# Side-chain substitutions in a minibinder against a Thermofilum ParB/Sulfiredoxin domain-containing protein

The target was a ParB/Sulfiredoxin domain-containing protein from Thermofilum, or possibly one domain of it, and the binder was a three-helix protein of 63 residues. All structures and binding outcomes here were predicted computationally, and none was measured.

Target sequence: MRGYWLQSKNNIELCAISELRPHEECEQDRLMTLLASIVKDGVLKKPIAVDKGTRVILDGHHRFEALKCLGCRYIPCIMFNYKSPLILVKSFGDGKNIPKEQVLKAGLSGKLFPPKTTKHLVFTWKGLVHISRFEPDINIELELLR

Starting design: NKLTEAQENAIVDSLAKFARANRGSLLARRIIKRTVGILFGEEYAEEYEALEADFDGEPDDDQ

Computed backbone of the complex, before any changes:
Amino acid sequence: MRGYWLQSKNNIELCAISELRPHEECEQDRLMTLLASIVKDGVLKKPIAVDKGTRVILDGHHRFEALKCLGCRYIPCIMFNYKSPLILVKSFGDGKNIPKEQVLKAGLSGKLFPPKTTKHLVFTWKGLVHISRFEPDINIELELLR
Amino acid sequence: NKLTEAQENAIVDSLAKFARANRGSLLARRIIKRTVGILFGEEYAEEYEALEADFDGEPDDDQ
Repeated sequence: MRGYWLQSKNNIELCAISELRPHEECEQDRLMTLLASIVKDGVLKKPIAVDKGTRVILDGHHRFEALKCLGCRYIPCIMFNYKSPLILVKSFGDGKNIPKEQVLKAGLSGKLFPPKTTKHLVFTWKGLVHISRFEPDINIELELLR
Repeated sequence: NKLTEAQENAIVDSLAKFARANRGSLLARRIIKRTVGILFGEEYAEEYEALEADFDGEPDDDQ
């Protein structure tokens, strides 16, 4: 499959957590709140966004770390082609574009950015929208992710 | 001649401003799709058009 691949509700893969590469650290308060919510609900509500080529996580670091803490082996992922010009990554701080190579380097090296560093956007007919808008509600039971 | 990432970003930032200024215009959408196809390739024009797909929110204004 070439180019940017937009997900439909049917374009979700279960990926081994051990093969995924975060690029950004989590905020601990947010992680603990999310973890409690997932345990209470017994489900993960949304897939995370991942680059198909490198398995670097583009969005969903808190969901990834929560499932890792819970001992899950799998997490549902929406795969993107990070080389697509329709995907932009901007600094949360100053709104300037960040070279994708820097994001990939962080994920591949394990030297993560601090929390709230990157904001991933997708260009649509409505303008730039956060990549999380492409993460549908799937409500997958944790027992299927073990 | 392949565009650099910086050139792609600048083009997309400009197209995003145009899209927001022309919200609801089918002509503007066709212009953008054609521009994406010419500058980035037809596969990305097709991906851009497929992004008409179902999402409920407003565009992210944080630029």

The binder's first helix lay across the target's L88, F123 and L128, with polar anchors from binder E5 to the backbone of target K100 and from binder D13 to target K90 and N97. Helix 2 touched the target's P85, F123 and W125, while helix 3 ran from target S84 past W125 to R133 and F134. Each design was made from, and compared with, the best one so far, called the parent sequence.

## 1. L15E and R29K

Binder L15, in helix 1, rested against target F123, and R29, in helix 2, against target W125. Substituting both was expected to reduce affinity, so the parent sequence stayed. The new side chains kept the same partners, but a carboxylate beside a phenyl ring probably paid a desolvation penalty. The lysine may also have contributed.

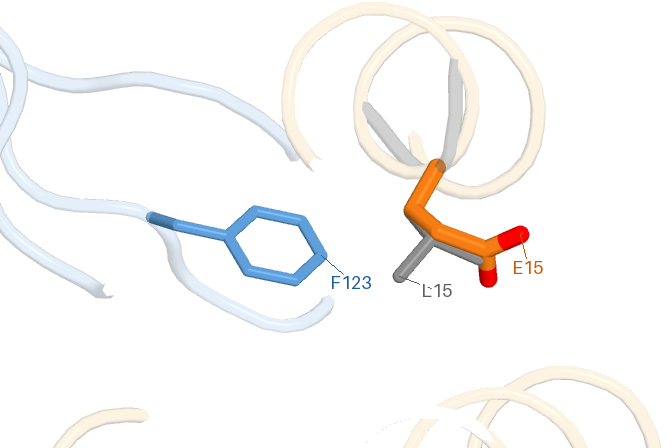
L15E beside target F123, with the old side chain gray, the new one orange and target residues blue. Dashes in these pictures mark polar contacts in a single prediction; the text counts only contacts that most of the models share.

## 2. R29H and L51F

Histidine replaced the arginine on target W125, and phenylalanine replaced L51 of helix 3, which touched target F134. This design was expected to enhance affinity and became the parent sequence. The pose shifted, with H29 still on W125 and F51 reaching target F80, L86 and V122 as well as F134. Better filling of that hydrophobic pocket seemed the likely reason, although the substitutions were not separated.

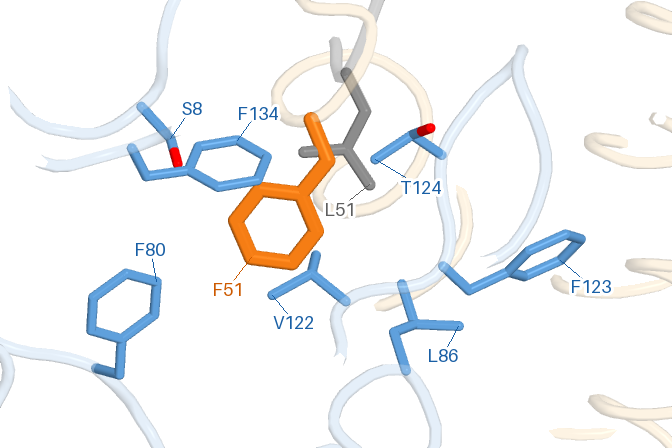
L51F among target S8, F80, L86, V122, F123, T124 and F134.

## 3. A16L

A16, in helix 1, sat against target F123, G127 and L128. Leucine left predicted affinity about the same and was not kept. It retained F123 and L128 as the binder shifted, and helix 3 gained hydrogen bonds to target W125 while binder F51 lost target L86 and V122. Gains and losses may have cancelled.

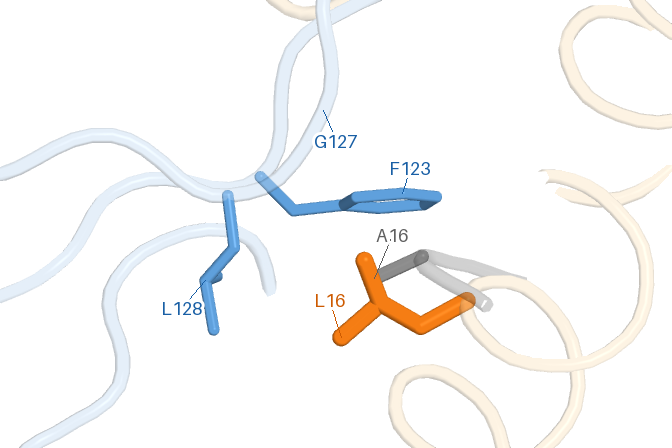
A16L with target F123, G127 and L128.

## 4. Y48F and F55I

In helix 3, Y48 lay on target F123, T124 and W125, and F55 on target K126, V129 and R133. Together the substitutions were expected to enhance affinity, and both were carried forward. F48 kept the tyrosine's partners and I55 added target F134. Binder D54 also reached F134, and binder A19 met W125. Removing a hydroxyl from nonpolar surroundings may have helped, as may the fit of the branched isoleucine.

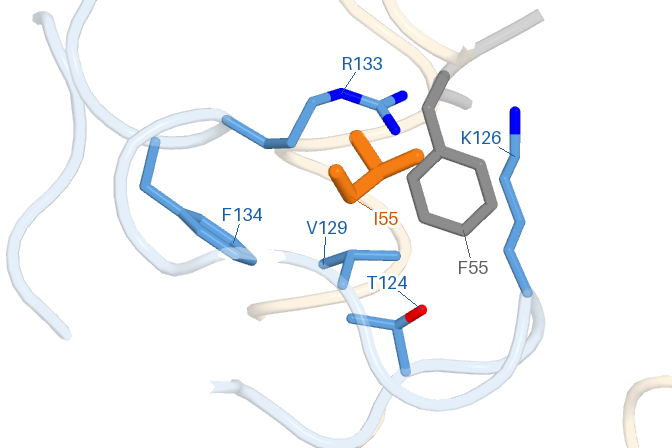
F55I with target T124, K126, V129, R133 and F134, the old binder superposed on the new pose.

## 5. E8I and I32F

Binder E8, in helix 1, touched target P85, while I32, in helix 2, contacted target F123 and W125. The pair was expected to reduce affinity sharply and was dropped. I8 stayed on P85, but F32 only grazed F123 and lost W125. The rigid ring may have fitted poorly where isoleucine sat, though losing the glutamate could also have mattered.

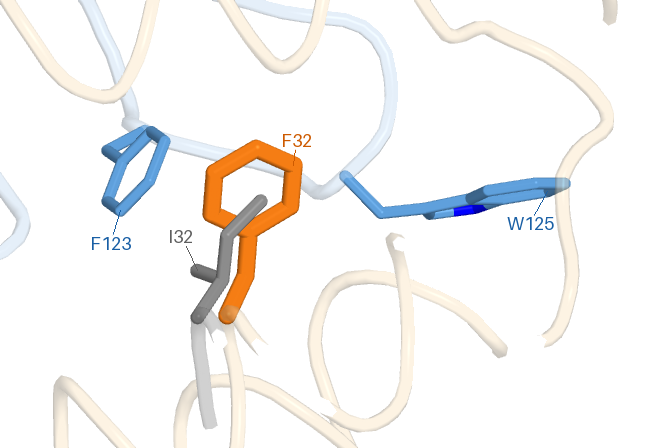
I32F with target F123 and W125.

## 6. E47G and E52A

Of these helix 3 glutamates, E47 hydrogen-bonded to target S84 and touched L86, and E52 leaned on target W125. A reduction in affinity was expected, and the parent sequence stood. A52 still met W125, but G47 merely brushed target W5, and binder F51 and I55 lost target F80 and R133, respectively. Glycine was the likelier cause, since it removed a hydrogen bond and tends to destabilize helices.

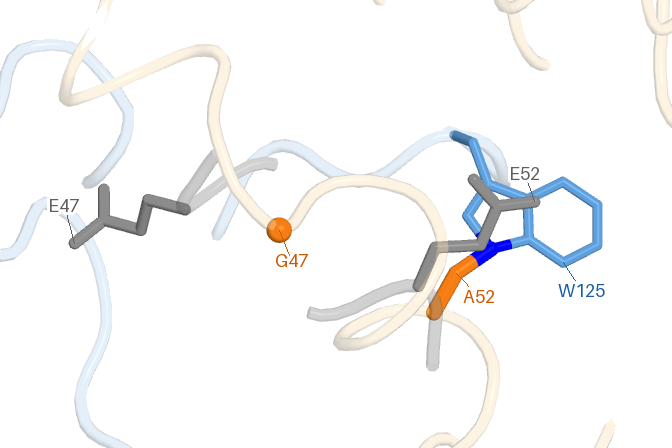
E47G and E52A with target W125, the old binder superposed on the new pose.

## 7. F51V and D61T

F51 occupied the pocket formed by target F80, L86, V122 and F134, whereas D61, in the binder's tail, had no lasting contact. This design was expected to reduce affinity and was set aside. V51 touched target W5, T124 and F134 but missed the rest of the pocket, and T61 remained free. Valine was probably too short to stand in for the ring.

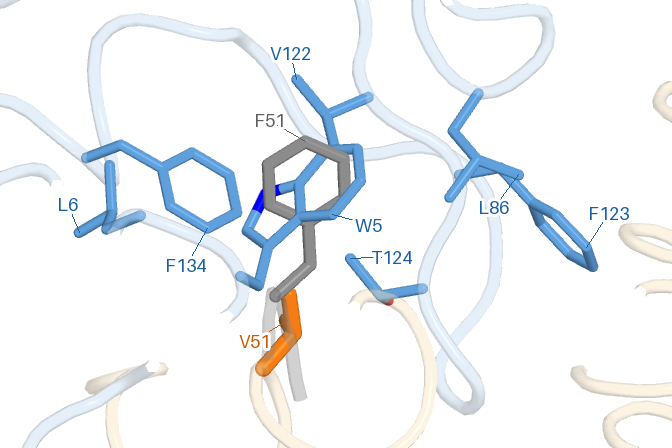
F51V among target W5, L6, L86, V122, F123, T124 and F134.

## 8. A19Y and I32W

Aromatic residues replaced A19 of helix 1, which touched target W125, and I32, which touched target F123 and W125. Affinity was expected to fall, so neither was kept. Y19 reached both target rings, and W32 contacted target L86, F123, T124 and W125, hydrogen-bonding to the T124 backbone. However, the pose shifted and binder F48 lost F123 and T124, suggesting that the added bulk disrupted packing that was worth more.

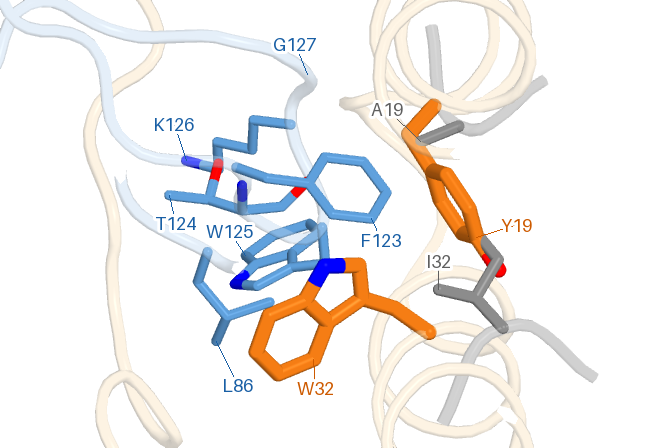
I32W and A19Y with target L86, F123, T124, W125, K126 and G127.

## 9. F40N and F48Y

F40, in helix 2, covered target P85 and L86, and F48 lay along target F123, T124 and W125. These substitutions were expected to reduce affinity greatly and were discarded. N40 kept its neighbours and hydrogen-bonded to target S84, but the binder moved. Its Y48 had no stable contact, its Y44 left target S84 and P85, and its E47 lost the bond to S84. Tyrosine had packed at position 48 in the starting design, so the polar asparagine, or the combination, more plausibly unseated helix 3.

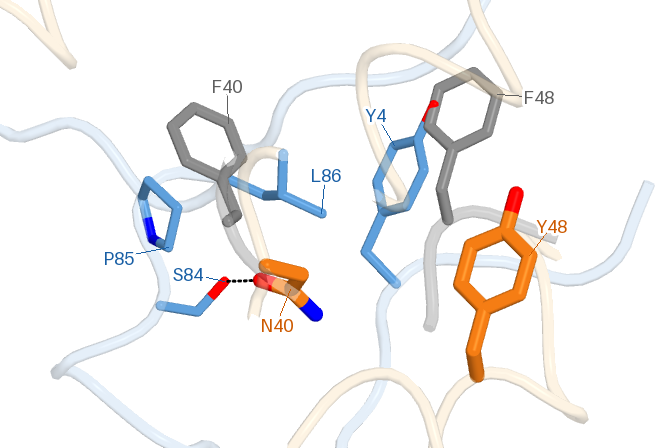
F48Y and F40N with target Y4, S84, P85 and L86, the old binder superposed on the new pose.

## 10. V12M and H29Y

Binder V12, in helix 1, nestled against target L88 and F123, and H29 against target W125. The expected result was a large reduction in affinity, and the parent sequence was retained. M12 added target L86 and Y29 stayed on W125, while binder D13 lost its hydrogen bond to target N97. The longer methionine may have crowded helix 1, but the contacts hardly explained so large an effect.

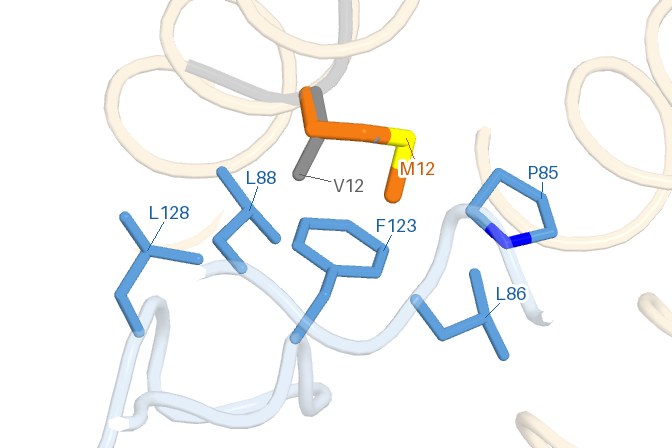
V12M with target P85, L86, L88, F123 and L128.

## 11. E52S

Serine alone replaced the helix 3 glutamate that leaned on target W125. It was expected to enhance affinity and entered the parent sequence. S52 kept that contact and added a hydrogen bond to the W125 backbone, while binder E58 formed a salt bridge with target R133. A short hydroxyl-bearing side chain probably suited this close approach to the target's main chain better than a long, charged one.

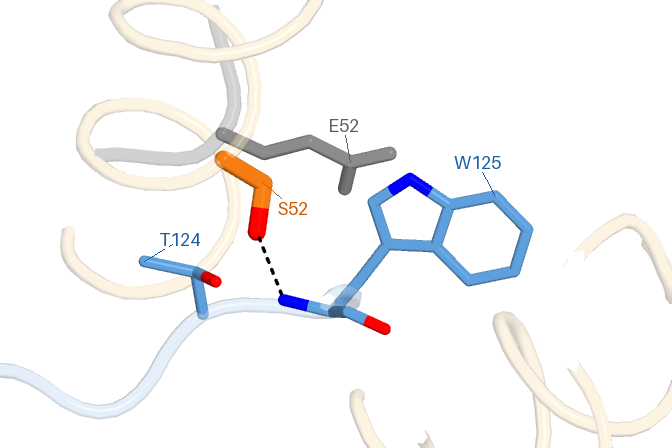
E52S with target T124 and W125.

## 12. E46Y and D54H

In helix 3, E46 made no persistent contact and D54 touched target F134. Little change in affinity was expected, and neither substitution was adopted. Y46 stayed off the target, while H54 kept F134 and hydrogen-bonded to the backbone of target R133. At the interface's edge, that bond may have been worth little more than one to water.

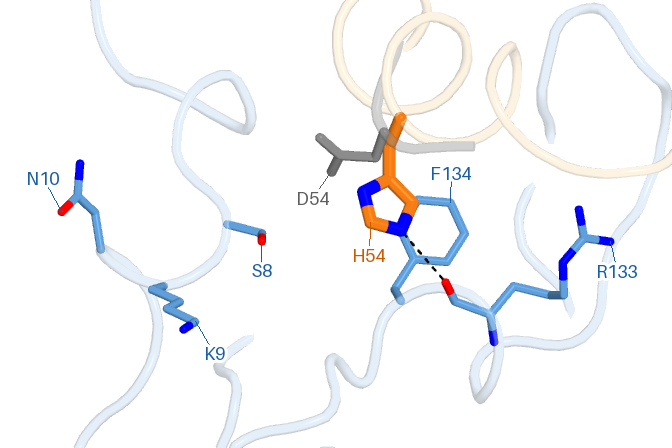
D54H with target S8, K9, N10, R133 and F134.

## 13. A19N and H29Y

Binder A19 and H29 both bordered target W125. Predicted affinity was essentially unchanged, as was the parent sequence. N19 hydrogen-bonded to the W125 backbone and Y29 stayed against that residue, but binder I55 lost a backbone hydrogen bond to target K126, perhaps offsetting the gain. The tolerance of H29Y here pointed to V12M as the likelier problem in design 10.

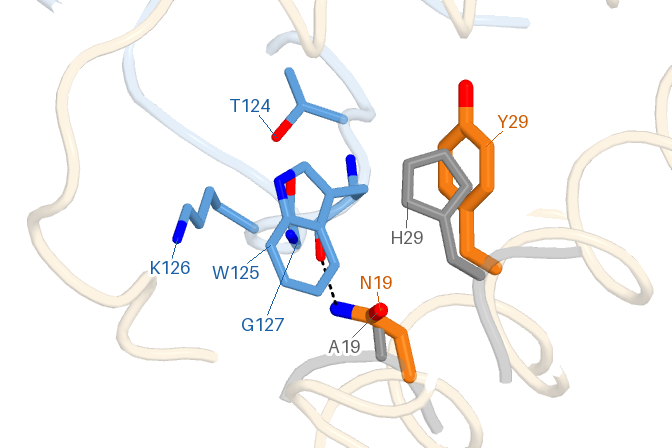
A19N and H29Y with target T124, W125, K126 and G127.

## 14. E46L and E58Y

E46 had no regular partner on the target, while E58, in the binder's tail, formed the salt bridge with target R133. The design was expected neither to enhance nor to reduce affinity appreciably and was not kept. L46 remained free and Y58 only skimmed target R133 and P136. Binder D60 took over the salt bridge, which may have compensated.

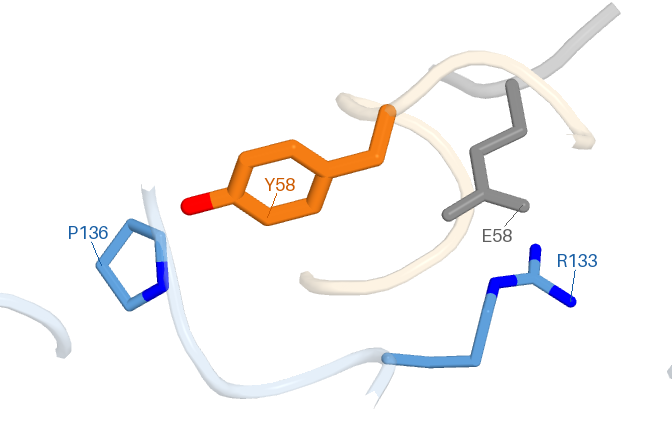
E58Y with target R133 and P136, the old binder superposed on the new pose.

## 15. E42R

This substitution reversed the charge at a helix 3 position with no sustained target contact. Expected affinity held about level, so the glutamate stayed. The arginine found no partner either, which probably explained the indifference.

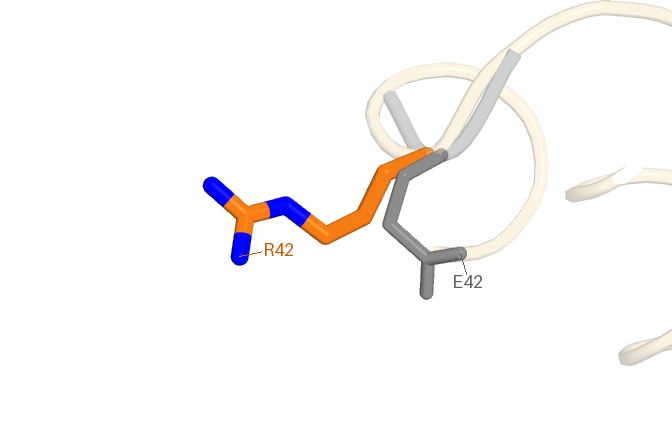
E42R, with no target residue near enough to be drawn.

## 16. E43R and F51S

E43, in helix 3, lay clear of the target, while F51 sat among target F80, L86, V122 and F134. The pair was expected to reduce affinity and was not carried forward. R43 made no stable contact, and S51 retained only F134. As with valine, vacating the pocket was the likely cost.

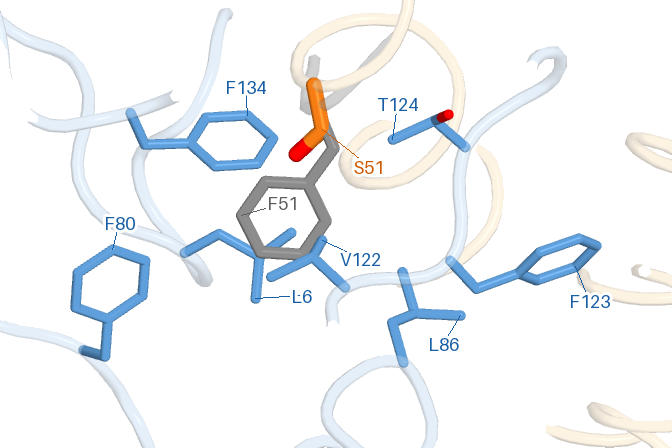
F51S among target L6, F80, L86, V122, F123, T124 and F134.

## The best design and what the target favored

Design 11 was the best overall, carrying R29H, Y48F, L51F, E52S and F55I. Together these were expected to enhance affinity greatly over the start, and the interface was modelled with confidence.

Final sequence: NKLTEAQENAIVDSLAKFARANRGSLLAHRIIKRTVGILFGEEYAEEFEAFSADIDGEPDDDQ

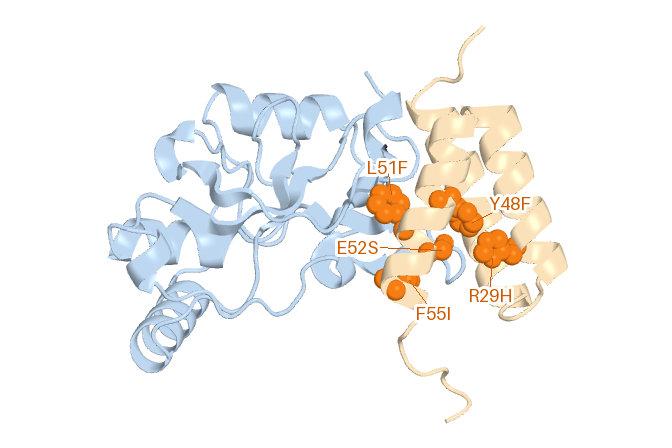
The final complex, with the target pale blue, the binder pale orange and side chains that differ from the start as orange spheres.

The predictions favored a closely fitted hydrophobic face around target F123 and W125, formed by binder V12, L15, A16, I32 and F48, with binder F40 over target P85 and L86 and binder I55 against target V129 and F134. At binder position 51 they favored phenylalanine, which reached across the pocket lined by target F80, L86, V122 and F134 where smaller residues did not. Most of these preferences were inferred from paired substitutions. The cleanest evidence was for serine at position 52, within hydrogen-bonding reach of the target's W125 backbone.

The predictions also favored keeping the polar anchors at binder D13 and E47, while substitutions at 42, 46, 54 and 58 made little difference. They argued against charged or polar residues at 15 and 40, glycine at 47, small residues at 51, and extra bulk at 12 and 32, even when that bulk brought new contacts.